The target was a SAM domain-containing protein from Gnathostomata.

Target sequence: GTQSKETLRQNLLLWSVADVATYISAAGFPEQAVAFRTQEIDGKSLLLMQRSDVLTGLSIRLGPALKIYERHVKMLQRTHFLDEEDDL

Starting nanobody, numbered sequentially along the chain: QVQLVETGGGLVQPGGSLKLSCAASGSIDIDYEMGWYRQAPGKQRELVATMLAPIVIKSEDSVKGRFTISRDNAKNTVYLQMNSLKPEDTAVYYCNAEHILNGKLDYWGQGTQVTVSS

Co-folded model of the target and the binder:
């Protein structure tokens, strides 16, 4: 519900560098999670990343970079910036 | 179709421990916030603890320090370790999984009874 989504949005803003890396690793990209940690990507940074930051800014291979951006970074950003989506 | 199956409930003495398990089937993945809710007789269902992947999102104040939520992504299973149980913890405990963006993808288990009584 609406309250659950707001709690997630606030929690995401407080994700540490370690939290972000752990999430990327759990998503199936443990090698690429090292890059997120090395570049000190915390929750706030994750929410501000542009597509080019992920595809070219982290020195990771293009295939994984596309999957990470399209499936996960973009989804978390949409969760934070978009209120209450009933349909996708 | 997604199914959530809770196990591990039962009768326990005050101060005791129980570990609940919730096995998820179907298309649940790391982008589902998973967790535990409970409903005591005559009360509304309340959140106990939820997590997204290995990161705890929220834990109800009255259970902090006593209950620990965890998740095994390989088994697609979420757990609730309940320690120092009190009679006030008596309730039906429900597993929930809700997609972080699409709230219509919201699934509940059938519940498992936890009874704390001497």
């Amino acid at each position: 519900g609406t309250q659950s989504k707001e709690t997630l949005r606030q929690n995401l803003l407080l994700w540490s560098v370690a939290d972000v890396a752990t999430y990327i690793s759990a998503a199936g990209f443990p090698e690429q999670a090292v890059a997120f940690r090395t570049q000190e990507i915390d929750g706030k940074s994750l929410l501000l990343m542009q597509r080019s930051d992920v595809l070219t800014g982290l020195s990771i291979r293009l295939g994984p970079a596309l999957k990470i951006y399209e499936r996960h970074v973009k989804m978390l950003q949409r969760t934070h910036f978009l209120d209450e989506e009933d349909d996708l | 179709q997604v199914q959530l199956v809770e196990t591990g409930g039962g009768l326990v003495q005050p101060g005791g421990s129980l570990k609940l398990s919730c096995a998820a089937s179907g298309s649940i993945d790391i982008d589902y916030e998973m967790g535990w809710y409970r409903q005591a007789p005559g009360k509304q269902r309340e959140l106990v603890a939820t997590m997204l992947a290995p990161i705890v999102i929220k834990s109800e104040d009255s259970v902090k320090g006593r209950f620990t939520i965890s998740r095994d992504n390989a088994k697609n299973t979420v757990y609730l370790q309940m320690n120092s149980l009190k009679p006030e913890d008596t309730a039906v405990y429900y597993c929930n999984a809700e997609h972080i963006l699409n709230g219509k993808l919201d699934y509940w288990g059938q519940g498992t009874q936890v009874t704390v009584s001497s």

All structures and binding effects described here came from computation, and none was measured.

The mutant L52H/I55V ranked worse than the starting design, which remained the baseline. In the binder's CDR2, L52 had rested against target W15 and Y23, and I55 against target W15 and D19. The mutant could not be placed reliably on the target. A polar histidine may have suited the aromatic patch poorly, but the two edits were not separated.

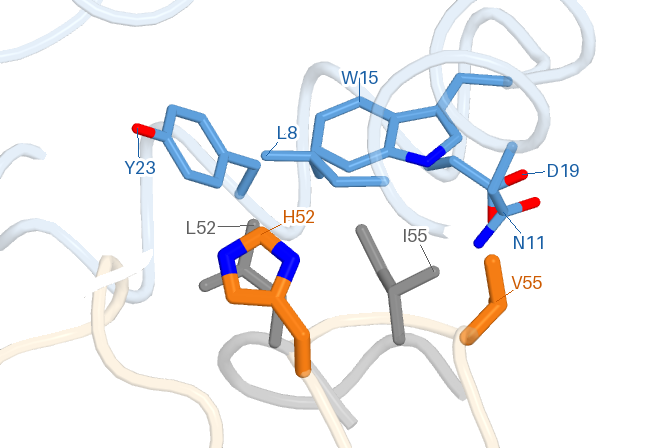
L52H/I55V beside target W15, D19 and Y23, with old side chains in gray, new ones in orange and target residues in blue. Each close-up shows one of several predicted models, with close polar atoms joined by dashes; some don't hold up in repeat predictions, and the text doesn't count them.

E33L improved predicted binding and became the baseline. The CDR1 glutamate had only grazed target S4 and L8, whereas leucine settled against both, probably because a nonpolar side chain suited L8 better than a charge did. Binder Y37 also gained a hydrogen bond to target S4, although binder D31 lost its bonds to target Y23 and H72.

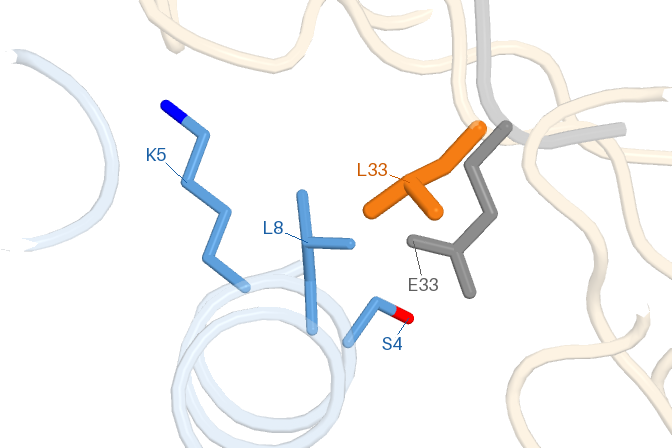
E33L with target S4, K5 and L8.

With V56T/G103R, predicted binding was essentially unchanged, and the baseline stayed. Binder position 56 hardly reached target N11 as either residue. In CDR3, R103 formed a salt bridge with target D86 in place of the glycine's backbone hydrogen bond to target D87. Other hydrogen bonds came and went, so the gains and losses may have cancelled.

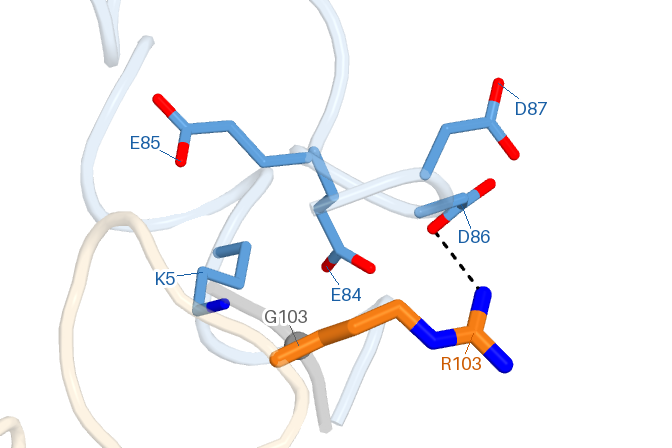
G103R near target K5, D86 and D87.

K58T/G103S was predicted to boost binding, and both edits were carried forward. Binder T58 lay against target T7 as the lysine had, while S103 gave up the backbone bond to target D87 and only brushed K5. Elsewhere, binder L47 met target Q3 and binder E98 gained a hydrogen bond to target S4. The benefit may have been indirect, since the edited residues' own contacts did not explain it.

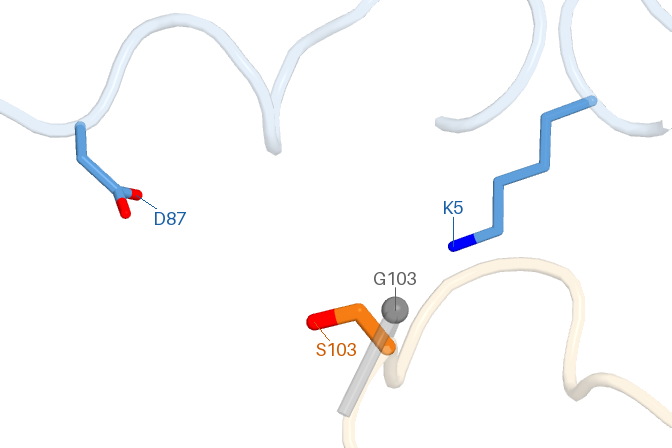
G103S with target K5 and D87.

L52F/N102D ranked about level with the baseline and was not kept. Binder F52 retained the leucine's contacts with target W15 and Y23 and extended to L8 and L76, while binder D102 scarcely met target K5. However, binder L33 lost target L8, and binder L47 and P54 also lost contacts. The larger ring seemed to fit, but at some cost to other residues.

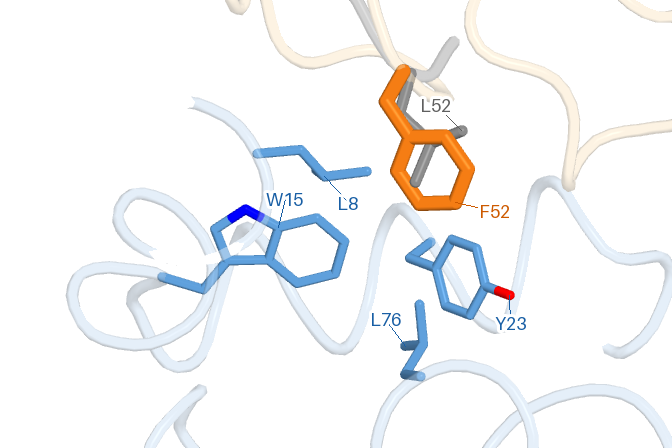
L52F among target L8, W15, Y23 and L76.

I100F/S103T was expected to hurt binding badly and was dropped. Binder I100 had sat against target L8 and M75, while S103 had been marginal to the interface. No dependable model of the complex emerged. A rigid ring may have fitted poorly where the isoleucine had been, though the threonine could not be cleared of a part.

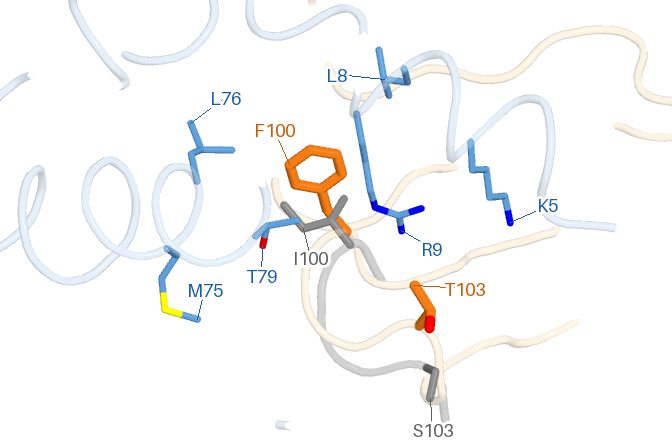
I100F/S103T near target K5, L8, M75 and L76.

Predicted binding was reduced for I57Y/H99M, so the baseline held. Binder Y57 still lay along target T7, L8 and N11, but exchanged the isoleucine's backbone hydrogen bond to N11 for a bond to W15. Binder M99 lost the histidine's contact with target M75 and only skimmed K5. Either change could have outweighed the small gains elsewhere.

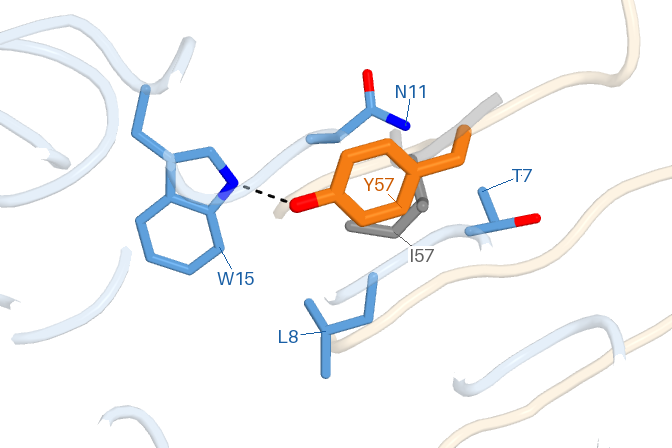
I57Y with target T7, L8, N11 and W15.

L33K/L52M ranked far worse and was discarded. Binder L33 had been nestled against target S4, K5 and L8, and L52 against target W15 and Y23; the mutant's position on the target was uncertain. Lysine would have put a positive charge beside target K5 and the nonpolar L8. That reading fitted the earlier benefit of leucine over glutamate, although the methionine was not tested alone.

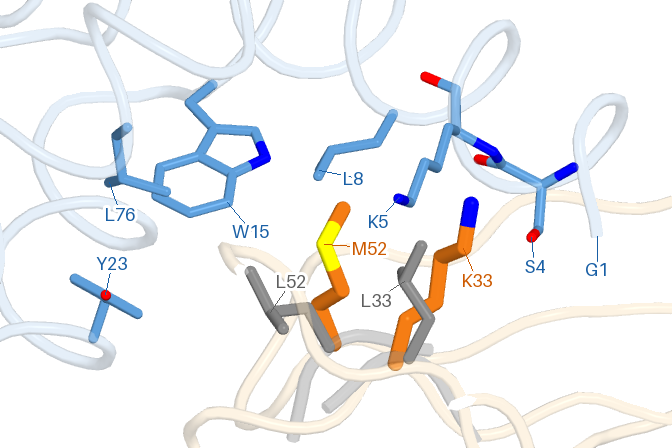
L33K/L52M laid onto the earlier design's pose, with target K5, L8, W15 and Y23.

I100Y/L101R was predicted to diminish binding sharply, leaving the baseline in place. Binder Y100 added target L76 and T79 to the isoleucine's partners, L8 and M75. Binder R101 kept the leucine's contacts with target M75 and R78 and bonded to the R78 backbone, but brought its positive charge close to that arginine. Repulsion, or a poorly suited ring at position 100, may have outweighed the broader contact.

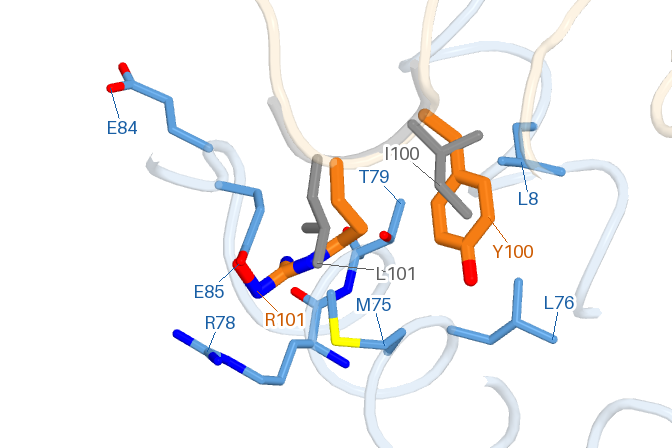
I100Y/L101R against target L8, M75, L76, R78 and T79.

For D31Q/I55Y/H99Q, predicted binding was greatly reduced, and the edits were not retained. Binder D31 had hydrogen-bonded to target Y23 and, like H99, touched target M75. Binder I55 had covered target W15, D19 and T22. The mutant gave no trustworthy bound arrangement, and with several sites altered the cause was unclear.

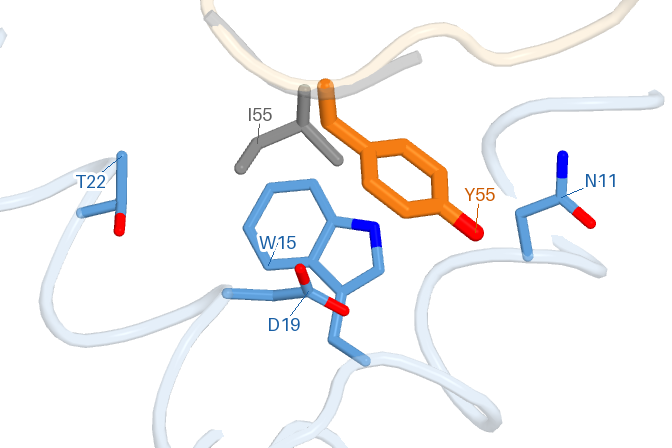
I55Y near target W15, D19 and T22.

D31I/E98D ranked far below the baseline and was set aside. Its placement on the target was unresolved. Isoleucine could not supply binder D31's side-chain hydrogen bond to target Y23. The shorter aspartate might have disturbed binder E98's bonds to target G1 and S4 and its salt bridge with K5, but neither explanation could be checked.

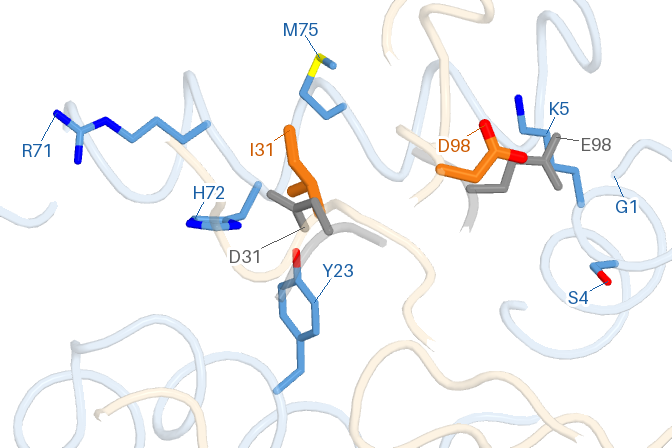
D31I/E98D with target G1, S4, K5, Y23 and M75.

D31E/P54F/I55T was expected to hurt considerably, and the baseline was retained. Binder E31 stayed against target M75 but lost the bond to Y23. Binder F54 kept target A26 but not the proline's contact with T22. Binder T55 made only glancing contact with target W15 and Y23, where isoleucine had covered W15, D19 and T22. A small polar residue plausibly served that surface less well.

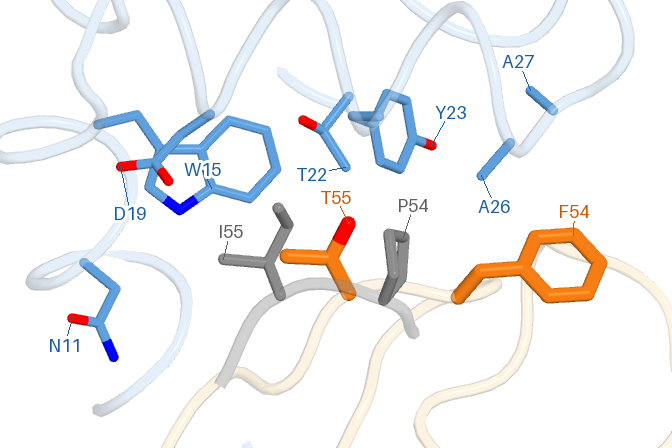
P54F/I55T beside target W15, D19, T22, Y23 and A26.

L52N/I100V was predicted to diminish binding severely and was not adopted. No convincing complex was obtained. The edits made binder position 52 polar next to target W15 and Y23, and shortened binder position 100 next to target L8 and M75. Both could have weakened the hydrophobic center of the interface.

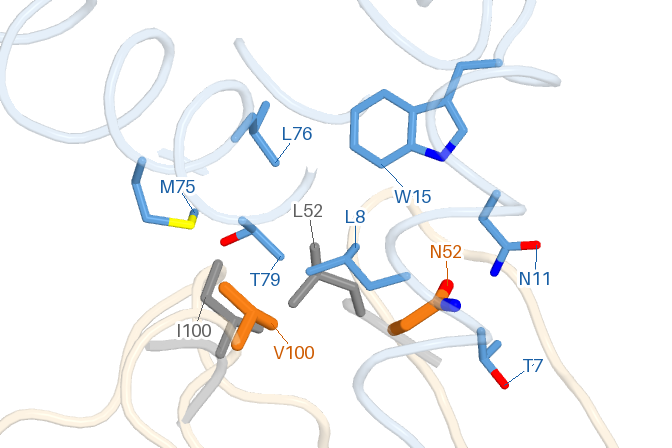
L52N/I100V with target L8, W15, M75 and L76.

D31N/E98T was expected to help and became the new baseline. Binder N31 kept target M75 but lost the bond to Y23. Binder T98 merely rested against target G1, giving up the glutamate's hydrogen bonds and its salt bridge with K5. Meanwhile, binder Y37 bonded to the target S4 backbone, T50 met S4, and L52 reached L8. Removing two negative charges may have eased burial of these surfaces. The lost bonds were evidently dispensable here, so their loss alone was unlikely to explain the D31I/E98D result.

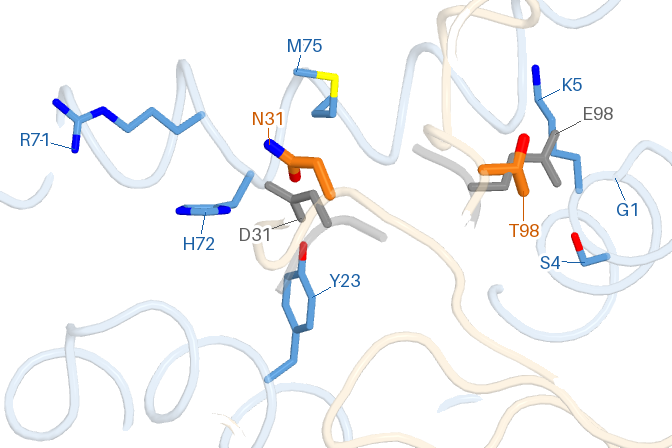
D31N/E98T near target G1, S4, K5, Y23 and M75.

I30V/I55Y/D106N ranked much worse, and the baseline did not move. Binder I30 had contacted target Y23, A26 and A27, I55 had covered target W15, D19 and T22, and D106 had bonded to the target G1 backbone. As with the earlier mutant containing I55Y, the binding geometry was uncertain. This suggested that tyrosine was too bulky there, though other edits accompanied it both times.

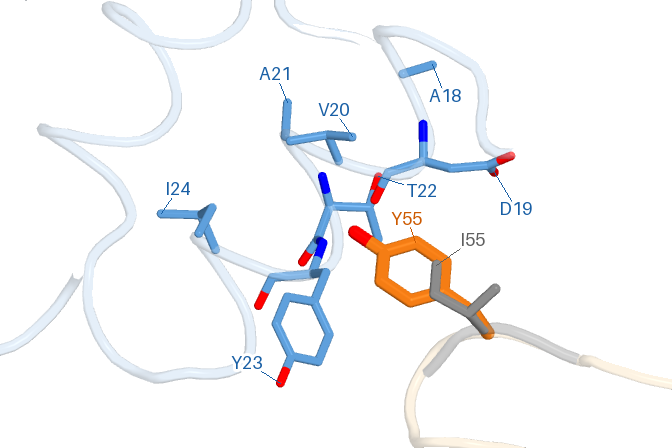
I55Y laid onto the earlier design's pose, with target D19, T22 and Y23.

Predicted binding was improved by Y32N/P54F/I55V, and all three edits were kept. Binder position 32 had no lasting target contact before or after. Binder F54 held target A26 but not T22, and V55 preserved the isoleucine's contacts with target W15, D19 and T22. Binder N31 gained hydrogen bonds to target Y23 and the R71 backbone, and binder A53 met Y23, while I30 lost Y23 and CDR3 lost some backbone bonds. No single edit could be credited. Still, V55 and F54 were tolerated here, which pointed toward their companion edits in the earlier losses.

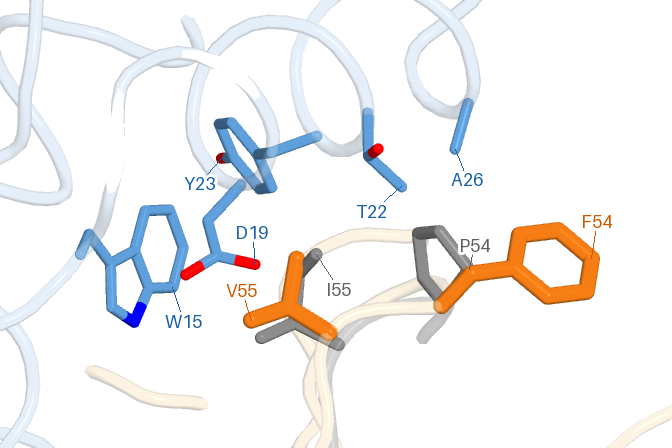
P54F/I55V with target W15, D19, T22, Y23 and A26.

That mutant was the best overall, ranking far better than the start with a confidently predicted interface. It carried D31N/Y32N/E33L/P54F/I55V/K58T/E98T/G103S.

Final sequence: QVQLVETGGGLVQPGGSLKLSCAASGSIDINNLMGWYRQAPGKQRELVATMLAFVVITSEDSVKGRFTISRDNAKNTVYLQMNSLKPEDTAVYYCNATHILNSKLDYWGQGTQVTVSS

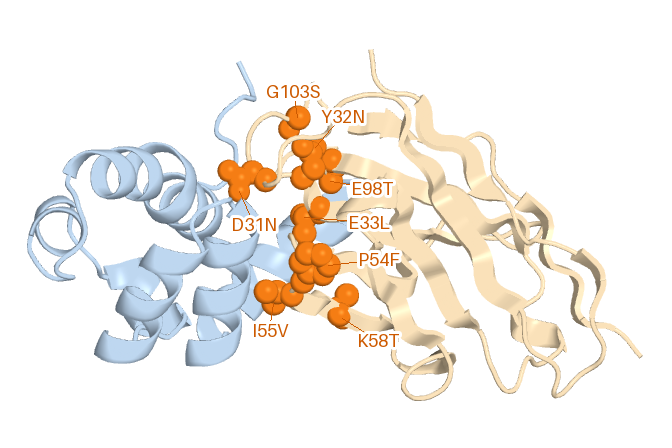
The final complex, with the target in pale blue, the binder in pale orange and side chains that differ from the start as orange spheres.

The predictions favored a binder that covered target L8, W15, Y23 and M75 with medium-sized hydrophobic side chains. Leucine at binder position 33 had the clearest support, as the only edit tested alone. The rest of this core comprised L52 (with phenylalanine apparently tolerated), valine or isoleucine at 55, I57, I100 and L101. Around it, the predictions favored neutral polar residues: binder N31 bonding to target Y23 and R71, T58 beside target T7, and T98 and S103 near target K5. Framework Y37 and L47 held the target's N-terminal stretch.

The changes to avoid, inferred mostly from combined edits, were a charge at binder position 33, polar residues at 52, tyrosine or threonine at 55, aromatic or smaller residues at 100, and a positive charge at 101 beside target R78. Extra contacts or a new salt bridge did not by themselves ensure better predicted binding.